The binder covered a patch on a copper chaperone from Pseudomonadota where two helices meet their neighbouring loops. This surface combined cysteine and histidine side chains, small residues that leave the backbone accessible, and charges of both signs.

Target sequence: MTRFLVDDMHCDHCAGAIRRAVQALDPALQVTVDLPAHRVEVDGEPADPAAIARAIREAGYTPQPLAD

Starting minibinder, 94 residues: STAGLSPSDREELESFQRRARIIGEDLEEWVDEPDFDDEDLAGMDQRLRNIQRRLREEERGDLSEETLARMREALEGLERTFRRERRRYERRRQ

Predicted starting complex, target first:
């Protein structure tokens, strides 16, 4: 499980865009978004935190990795 | 085209340009939706501030001036989009 704080994610549109970007990287990844907490959790095999962070960044957001 | 840039600069420029394009396209698409409100706009403003900060960080790094100039051009385009769409949003609220 890989988690990020995304302080510029604020609405359902943002959550949808982030889900799409991560799943474009690997459709098997499961994305959970907690909008009030500005958190994105990604679970699945394989999980590459750096690639996931890059995909979120290229969707126009600024992910900060959280410790597991 | 980025053929005259180093491979590292080319990757950074293309990523930055794509990021700026996506942010602008999202704003243009979402701002007209009936449930788009001040909180959504504040979030879009945060996306703009984050990419602005990214460019300032790159200006202190190792990218060539040509690469930085092209990044500045992309950001200026995005800033124009934000000014236009914010004005349209504010008019609709009045």
């Amino acid at each position: 499980m890989t988690r990020f704080l995304v302080d510029d994610m604020h609405c359902d549109h943002c959550a949808g865009a982030i889900r799409r970007a991560v799943q474009a990287l690997d459709p098997a990844l499961q994305v959970t978004v907690d909008l009030p907490a500005h958190r994105v959790e990604v679970d699945g095999e394989p999980a590459d935190p750096a690639a996931i962070a890059r995909a979120i960044r290229e969707a126009g957001y600024t992910p900060q990795p959280l410790a597991d | 085209s980025t053929a005259g840039l180093s491979p590292s600069d080319r990757e950074e420029l293309e990523s930055f340009q794509r990021r700026a394009r996506i942010i602008g396209e999202d704003l243009e698409e979402w701002v007209d939706e009936p449930d788009f409100d001040d909180e959504d706009l504040a979030g879009m403003d945060q996306r703009l501030r984050n990419i602005q900060r990214r460019l300032r960080e790159e200006e202190r790094g190792d990218l060539s001036e040509e690469t930085l100039a092209r990044m500045r051009e992309a950001l200026e385009g995005l800033e124009r989009t934000f000014r236009r769409e914010r004005r349209r949003y504010e008019r609709r609220r009045q």

Every structure here was computed, and every effect came from comparing predicted interfaces, not from measurement. Each variant was made from, and judged against, the best design so far, called the template. Substitutions were always in the binder.

The first variant changed Arg47 to Lys in helix 2. The starting design had no reliable placement on the target, so the arginine had no assignable partners. The call was that predicted binding went down. The variant could not be placed either, so no contact explained the decline.

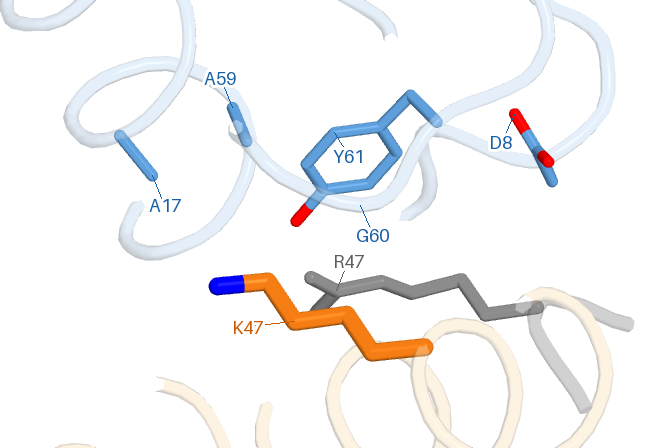
Arg47 to Lys, with the old side chain gray, the new one orange, and target residues including Ala59 and Tyr61 blue. These views use one predicted model apiece and draw its polar contacts as dashes; the text counts only contacts that most of the models share.

Glu33 to Asp, in a loop, came with Gly43 to Ala, in helix 2; neither old residue had defined contacts. Predicted affinity improved, and this variant became the template. The binder now took a definite position, with Asp33 hydrogen-bonding to target His13 and Ala43 grazing target Cys11 and Cys14. The shorter acid may have suited the histidine, and alanine may have steadied the helix, but neither could be credited alone.

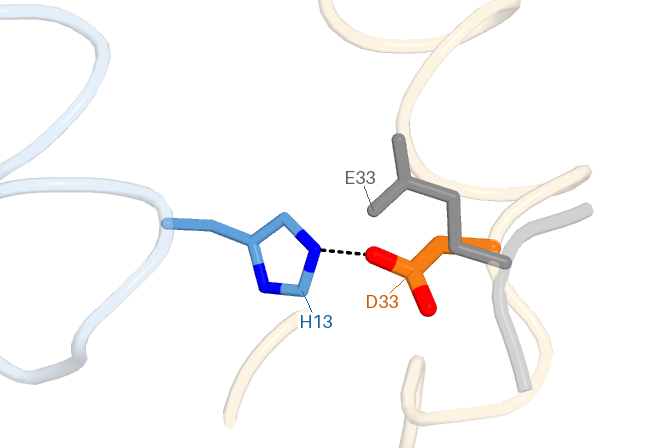
Glu33 to Asp beside target His13, with the old binder laid onto the new pose.

In helix 1, Arg19 rested against target Glu58. Introducing Arg19 to Trp brought a decline in computed binding. The binder's position became uncertain, perhaps because a broad, rigid ring fitted poorly where a flexible chain had lain.

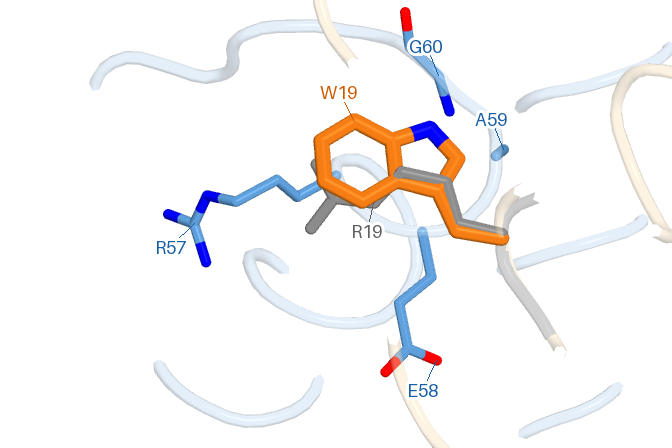
Arg19 to Trp near target Arg57, Glu58, Ala59 and Gly60.

Ile22 to Arg was paired with Glu39 to Arg. Ile22, in helix 1, had brushed target Glu58 and Ala59, and Glu39, in helix 2, had skimmed target His10 and Cys11. The modelled grip loosened, and no dependable arrangement remained. Either site may have been unable to accommodate a long, positive side chain.

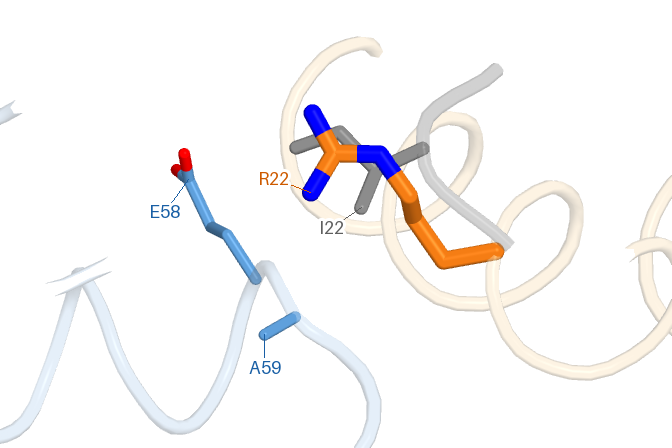
Ile22 to Arg with target Glu58 and Ala59.

Trp30 to His altered a helix 1 residue that lay against target Cys11, His13 and Cys14. Here the prediction was that binding fell steeply. The binder lacked a settled position, suggesting that the smaller, more polar ring could not cover the cysteines as tryptophan had.

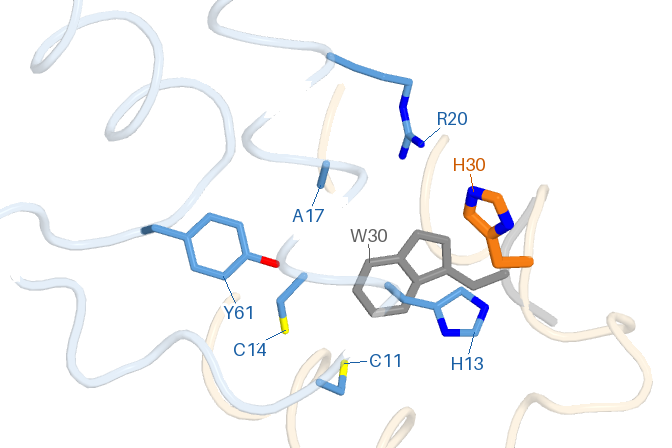
Trp30 to His among target Cys11, His13 and Cys14.

Ala43 to Phe enlarged the helix 2 residue that just reached target Cys11 and Cys14. Expected affinity dropped far below the template's, and no trustworthy complex emerged. A space that admitted a methyl group was probably too tight for a phenyl ring.

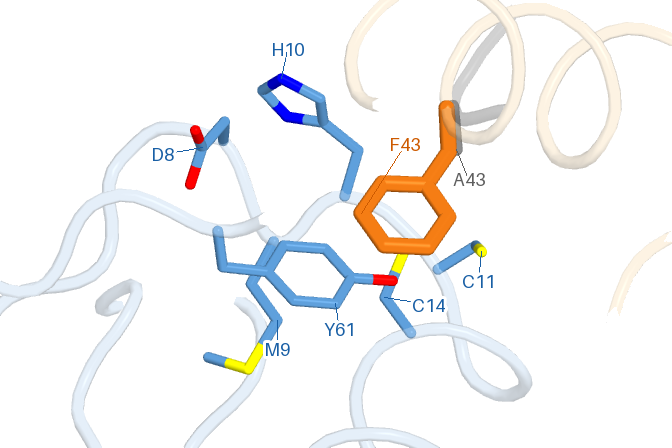
Arg-free view aside, Ala43 to Phe is laid onto the template's pose near target Cys11 and Cys14.

In the template, Arg47 hydrogen-bonded to the backbone of target Ala59 and leaned on target Tyr61. Introducing Arg47 to Phe gave a large decline in predicted binding, with no clear docking. Phenylalanine can pack against tyrosine, but its side chain cannot donate a hydrogen bond, which may have been the costly loss.

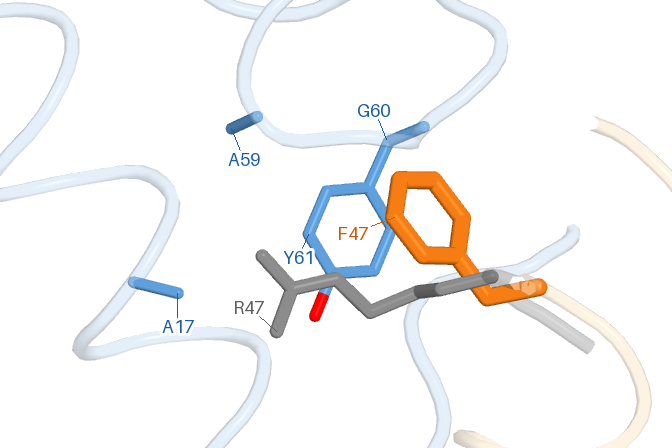
Arg47 to Phe, laid onto the template's pose, with target Ala59, Gly60 and Tyr61.

Ser15 to Asp accompanied Glu39 to Asp. Ser15, in helix 1, had hydrogen-bonded to target Glu58, while Glu39 had lightly met target His10 and Cys11. The computed grip loosened greatly, leaving the placement unresolved. Repulsion between Asp15 and target Glu58 was plausible, although shortening residue 39 could have contributed.

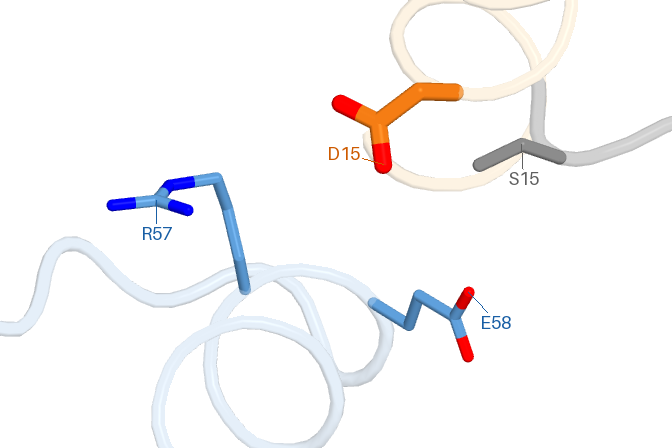
Ser15 to Asp beside target Arg57 and Glu58.

Asp40 to Leu and Arg47 to Trp both lay in helix 2. Asp40 had packed against and hydrogen-bonded to target His13, and Arg47 had engaged target Ala59 and Tyr61. The call for this pair was that predicted binding went sharply down. No new contacts could be trusted. Each substitution replaced a charged hydrogen-bonding group with hydrophobic bulk, so either could have been responsible.

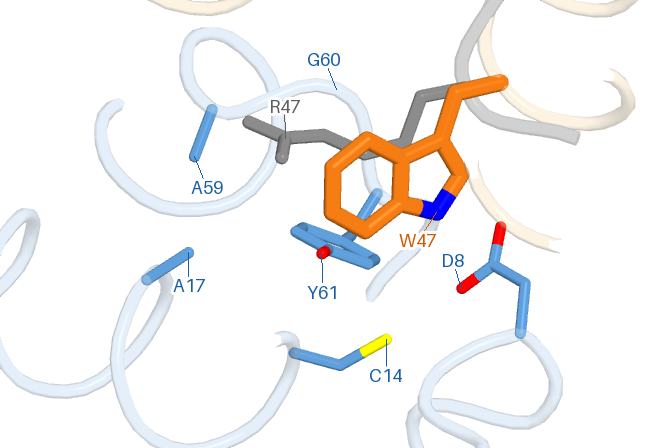
Arg47 to Trp, laid onto the template's pose, near target Ala59 and Tyr61.

Trp30 to Gln came with Gln46 to Lys. Trp30 had covered target Cys11, His13 and Cys14, whereas Gln46, in helix 2, had only grazed target Asp8. Modelled affinity fell far short of the template's, and the binder found no convincing position. Any attraction between lysine and the target's aspartate apparently failed to make up for the missing ring.

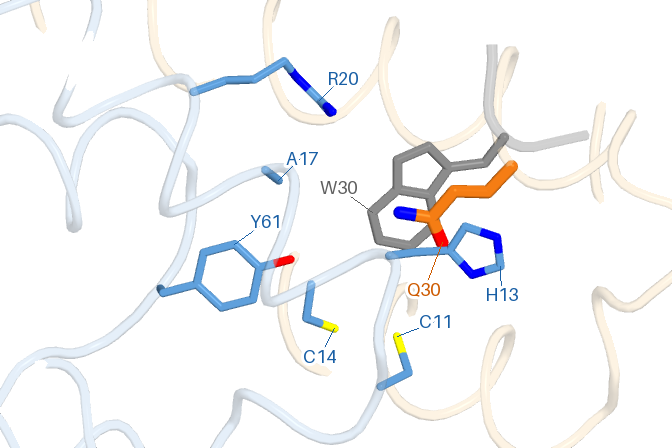
Trp30 to Gln with target Cys11, His13 and Cys14.

Arg18, in helix 1, formed a salt bridge with target Glu58, while Arg47 held target Ala59 and Tyr61. Introducing Arg18 to Ala with Arg47 to Glu produced a steep decline in expected binding. The docking became indeterminate. Alanine cannot form a salt bridge and glutamate makes a poor partner for a backbone carbonyl, so both may have hurt.

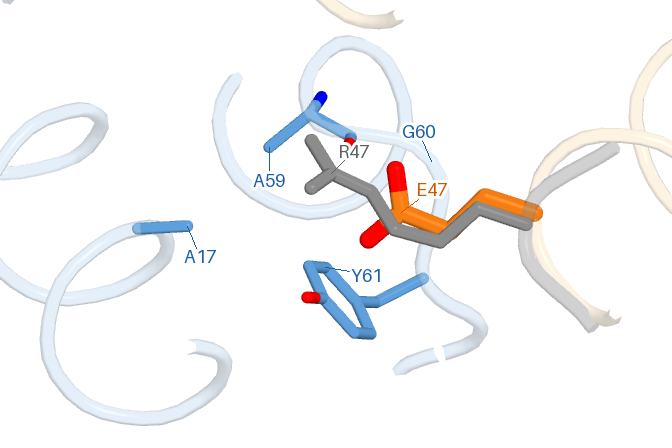
Arg47 to Glu, laid onto the template's pose, beside target Ala59, Gly60 and Tyr61.

Ile22 to Leu moved a branch in the side chain that brushed target Glu58 and Ala59. The predicted grip slackened greatly, and the binder lost its defined position. Such light contacts did not explain so large an effect, though the exact shape may have mattered.

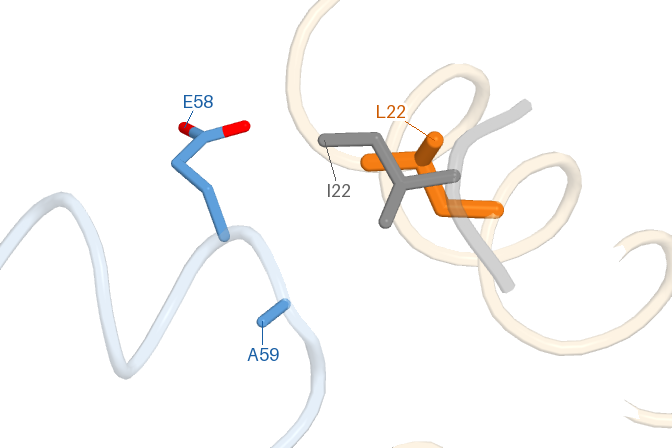
Ile22 to Leu near target Glu58 and Ala59.

Trp30 to Gly was combined with Gln46 to Lys, replacing the ring over target Cys11, His13 and Cys14 and the amide near target Asp8. The computed verdict was that binding went far down, with no credible placement. Glycine offers no side chain for packing and tends to destabilize helices, a likely cause, although the lysine's share was unknown.

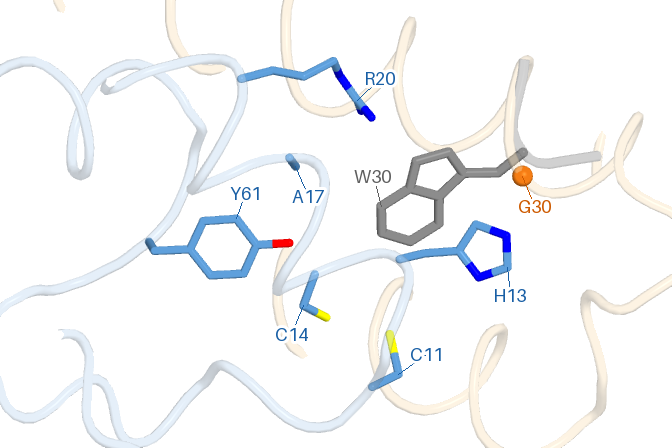
Trp30 to Gly among target Cys11, His13 and Cys14.

Leu63 to Ala trimmed a loop residue that had no consistent contact with the target. Predicted affinity rose above the template's, and the substitution was carried forward alongside Asp33 and Ala43. Ala63 had no regular target partner either, so the contacts did not explain the gain.

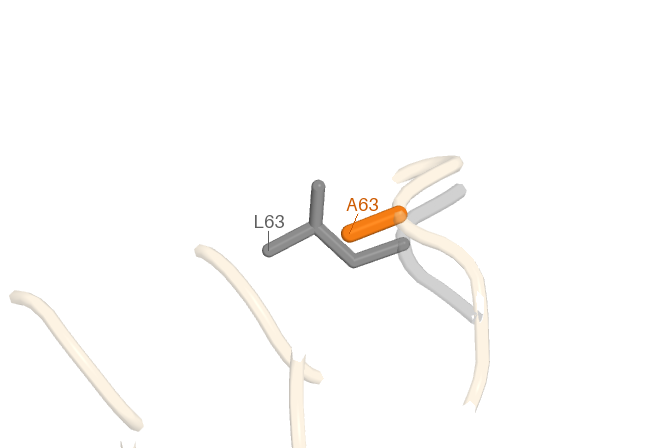
Leu63 to Ala, with no target residue close enough to draw.

Arg19 still rested on target Glu58 in this template. Introducing Arg19 to Met yielded a large improvement in modelled binding, and the variant became the template. Met19 packed against both Glu58 and Gly60 of the target, and binder Arg47 also gained packing on Gly60. A slender, flexible, nonpolar chain probably settled against the exposed glycine in a way that neither charged arginine nor bulky tryptophan could.

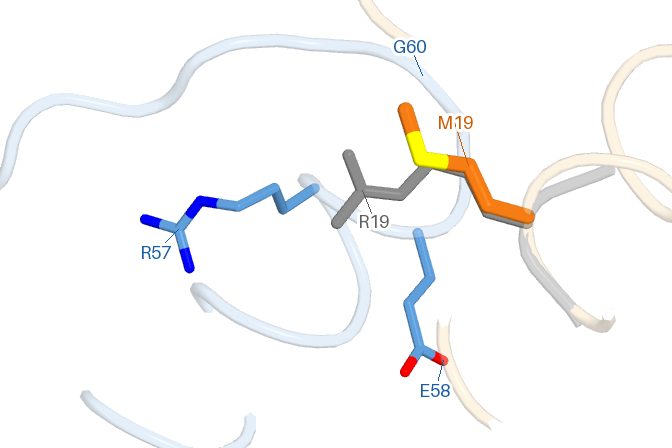
Arg19 to Met with target Arg57, Glu58 and Gly60.

Ser15 to Asp was then tried alone, replacing the hydroxyl that hydrogen-bonded to target Glu58. The expected grip loosened greatly. Asp15 formed a salt bridge with target Arg54 but sat close to the like charge of Glu58, and binder Ile22 lost its packing on that glutamate. The repulsion and lost contacts seemingly outweighed the new bridge, a reason to inspect every neighbour of an added charge.

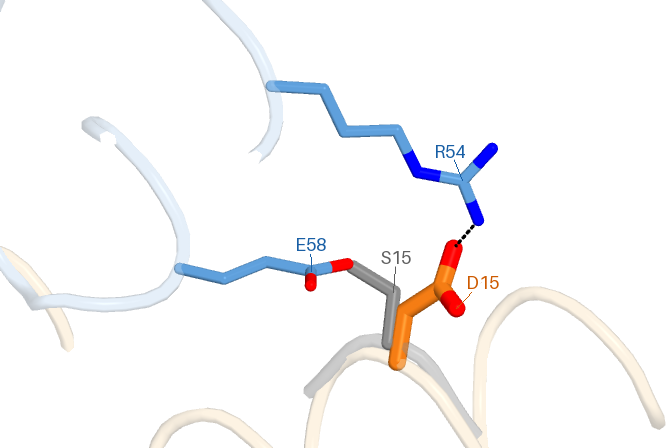
Ser15 to Asp with target Arg54 and Glu58.

The best design carried Arg19 to Met, Glu33 to Asp, Gly43 to Ala and Leu63 to Ala. It had a confidently modelled interface and was predicted to bind far better than the start.

Final sequence: STAGLSPSDREELESFQRMARIIGEDLEEWVDDPDFDDEDLAAMDQRLRNIQRRLREEERGDASEETLARMREALEGLERTFRRERRRYERRRQ

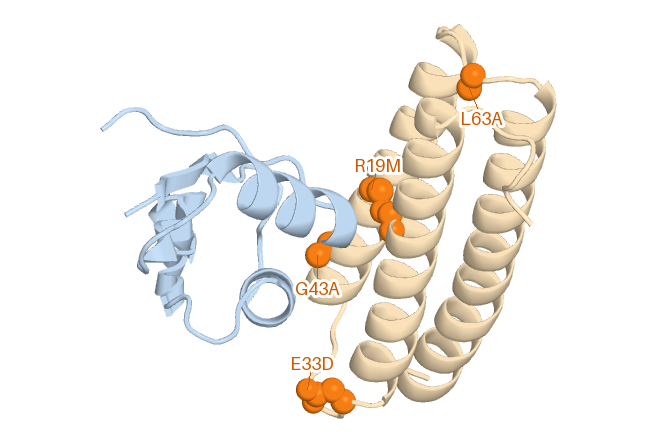
The final complex, with the target pale blue, the binder pale orange and the side chains that differ from the start as orange spheres.

Along binder helix 1, the predictions favored a hydroxyl at 15 and a positive charge at 18 for target Glu58, followed by nonpolar Met19, Ile22 and Ile23 across target Glu58 to Gly60. Binder Asp26 and Glu29, never varied, formed salt bridges with target Arg20, and the large ring of Trp30 covered target Cys11, His13 and Cys14. Further along the binder, short acids at 33 and 40 hydrogen-bonded to target His13, Arg47 bonded to the target's Ala59 backbone while lying against Gly60 and Tyr61, and Asn50 bonded to target Asp8 and the Gly60 backbone.

The predictions argued against an acid at binder position 15, bulky rings at 19 or 43, and a smaller residue at 30. They also favored keeping Ile22 and Arg47, where even close chemical relatives fared worse.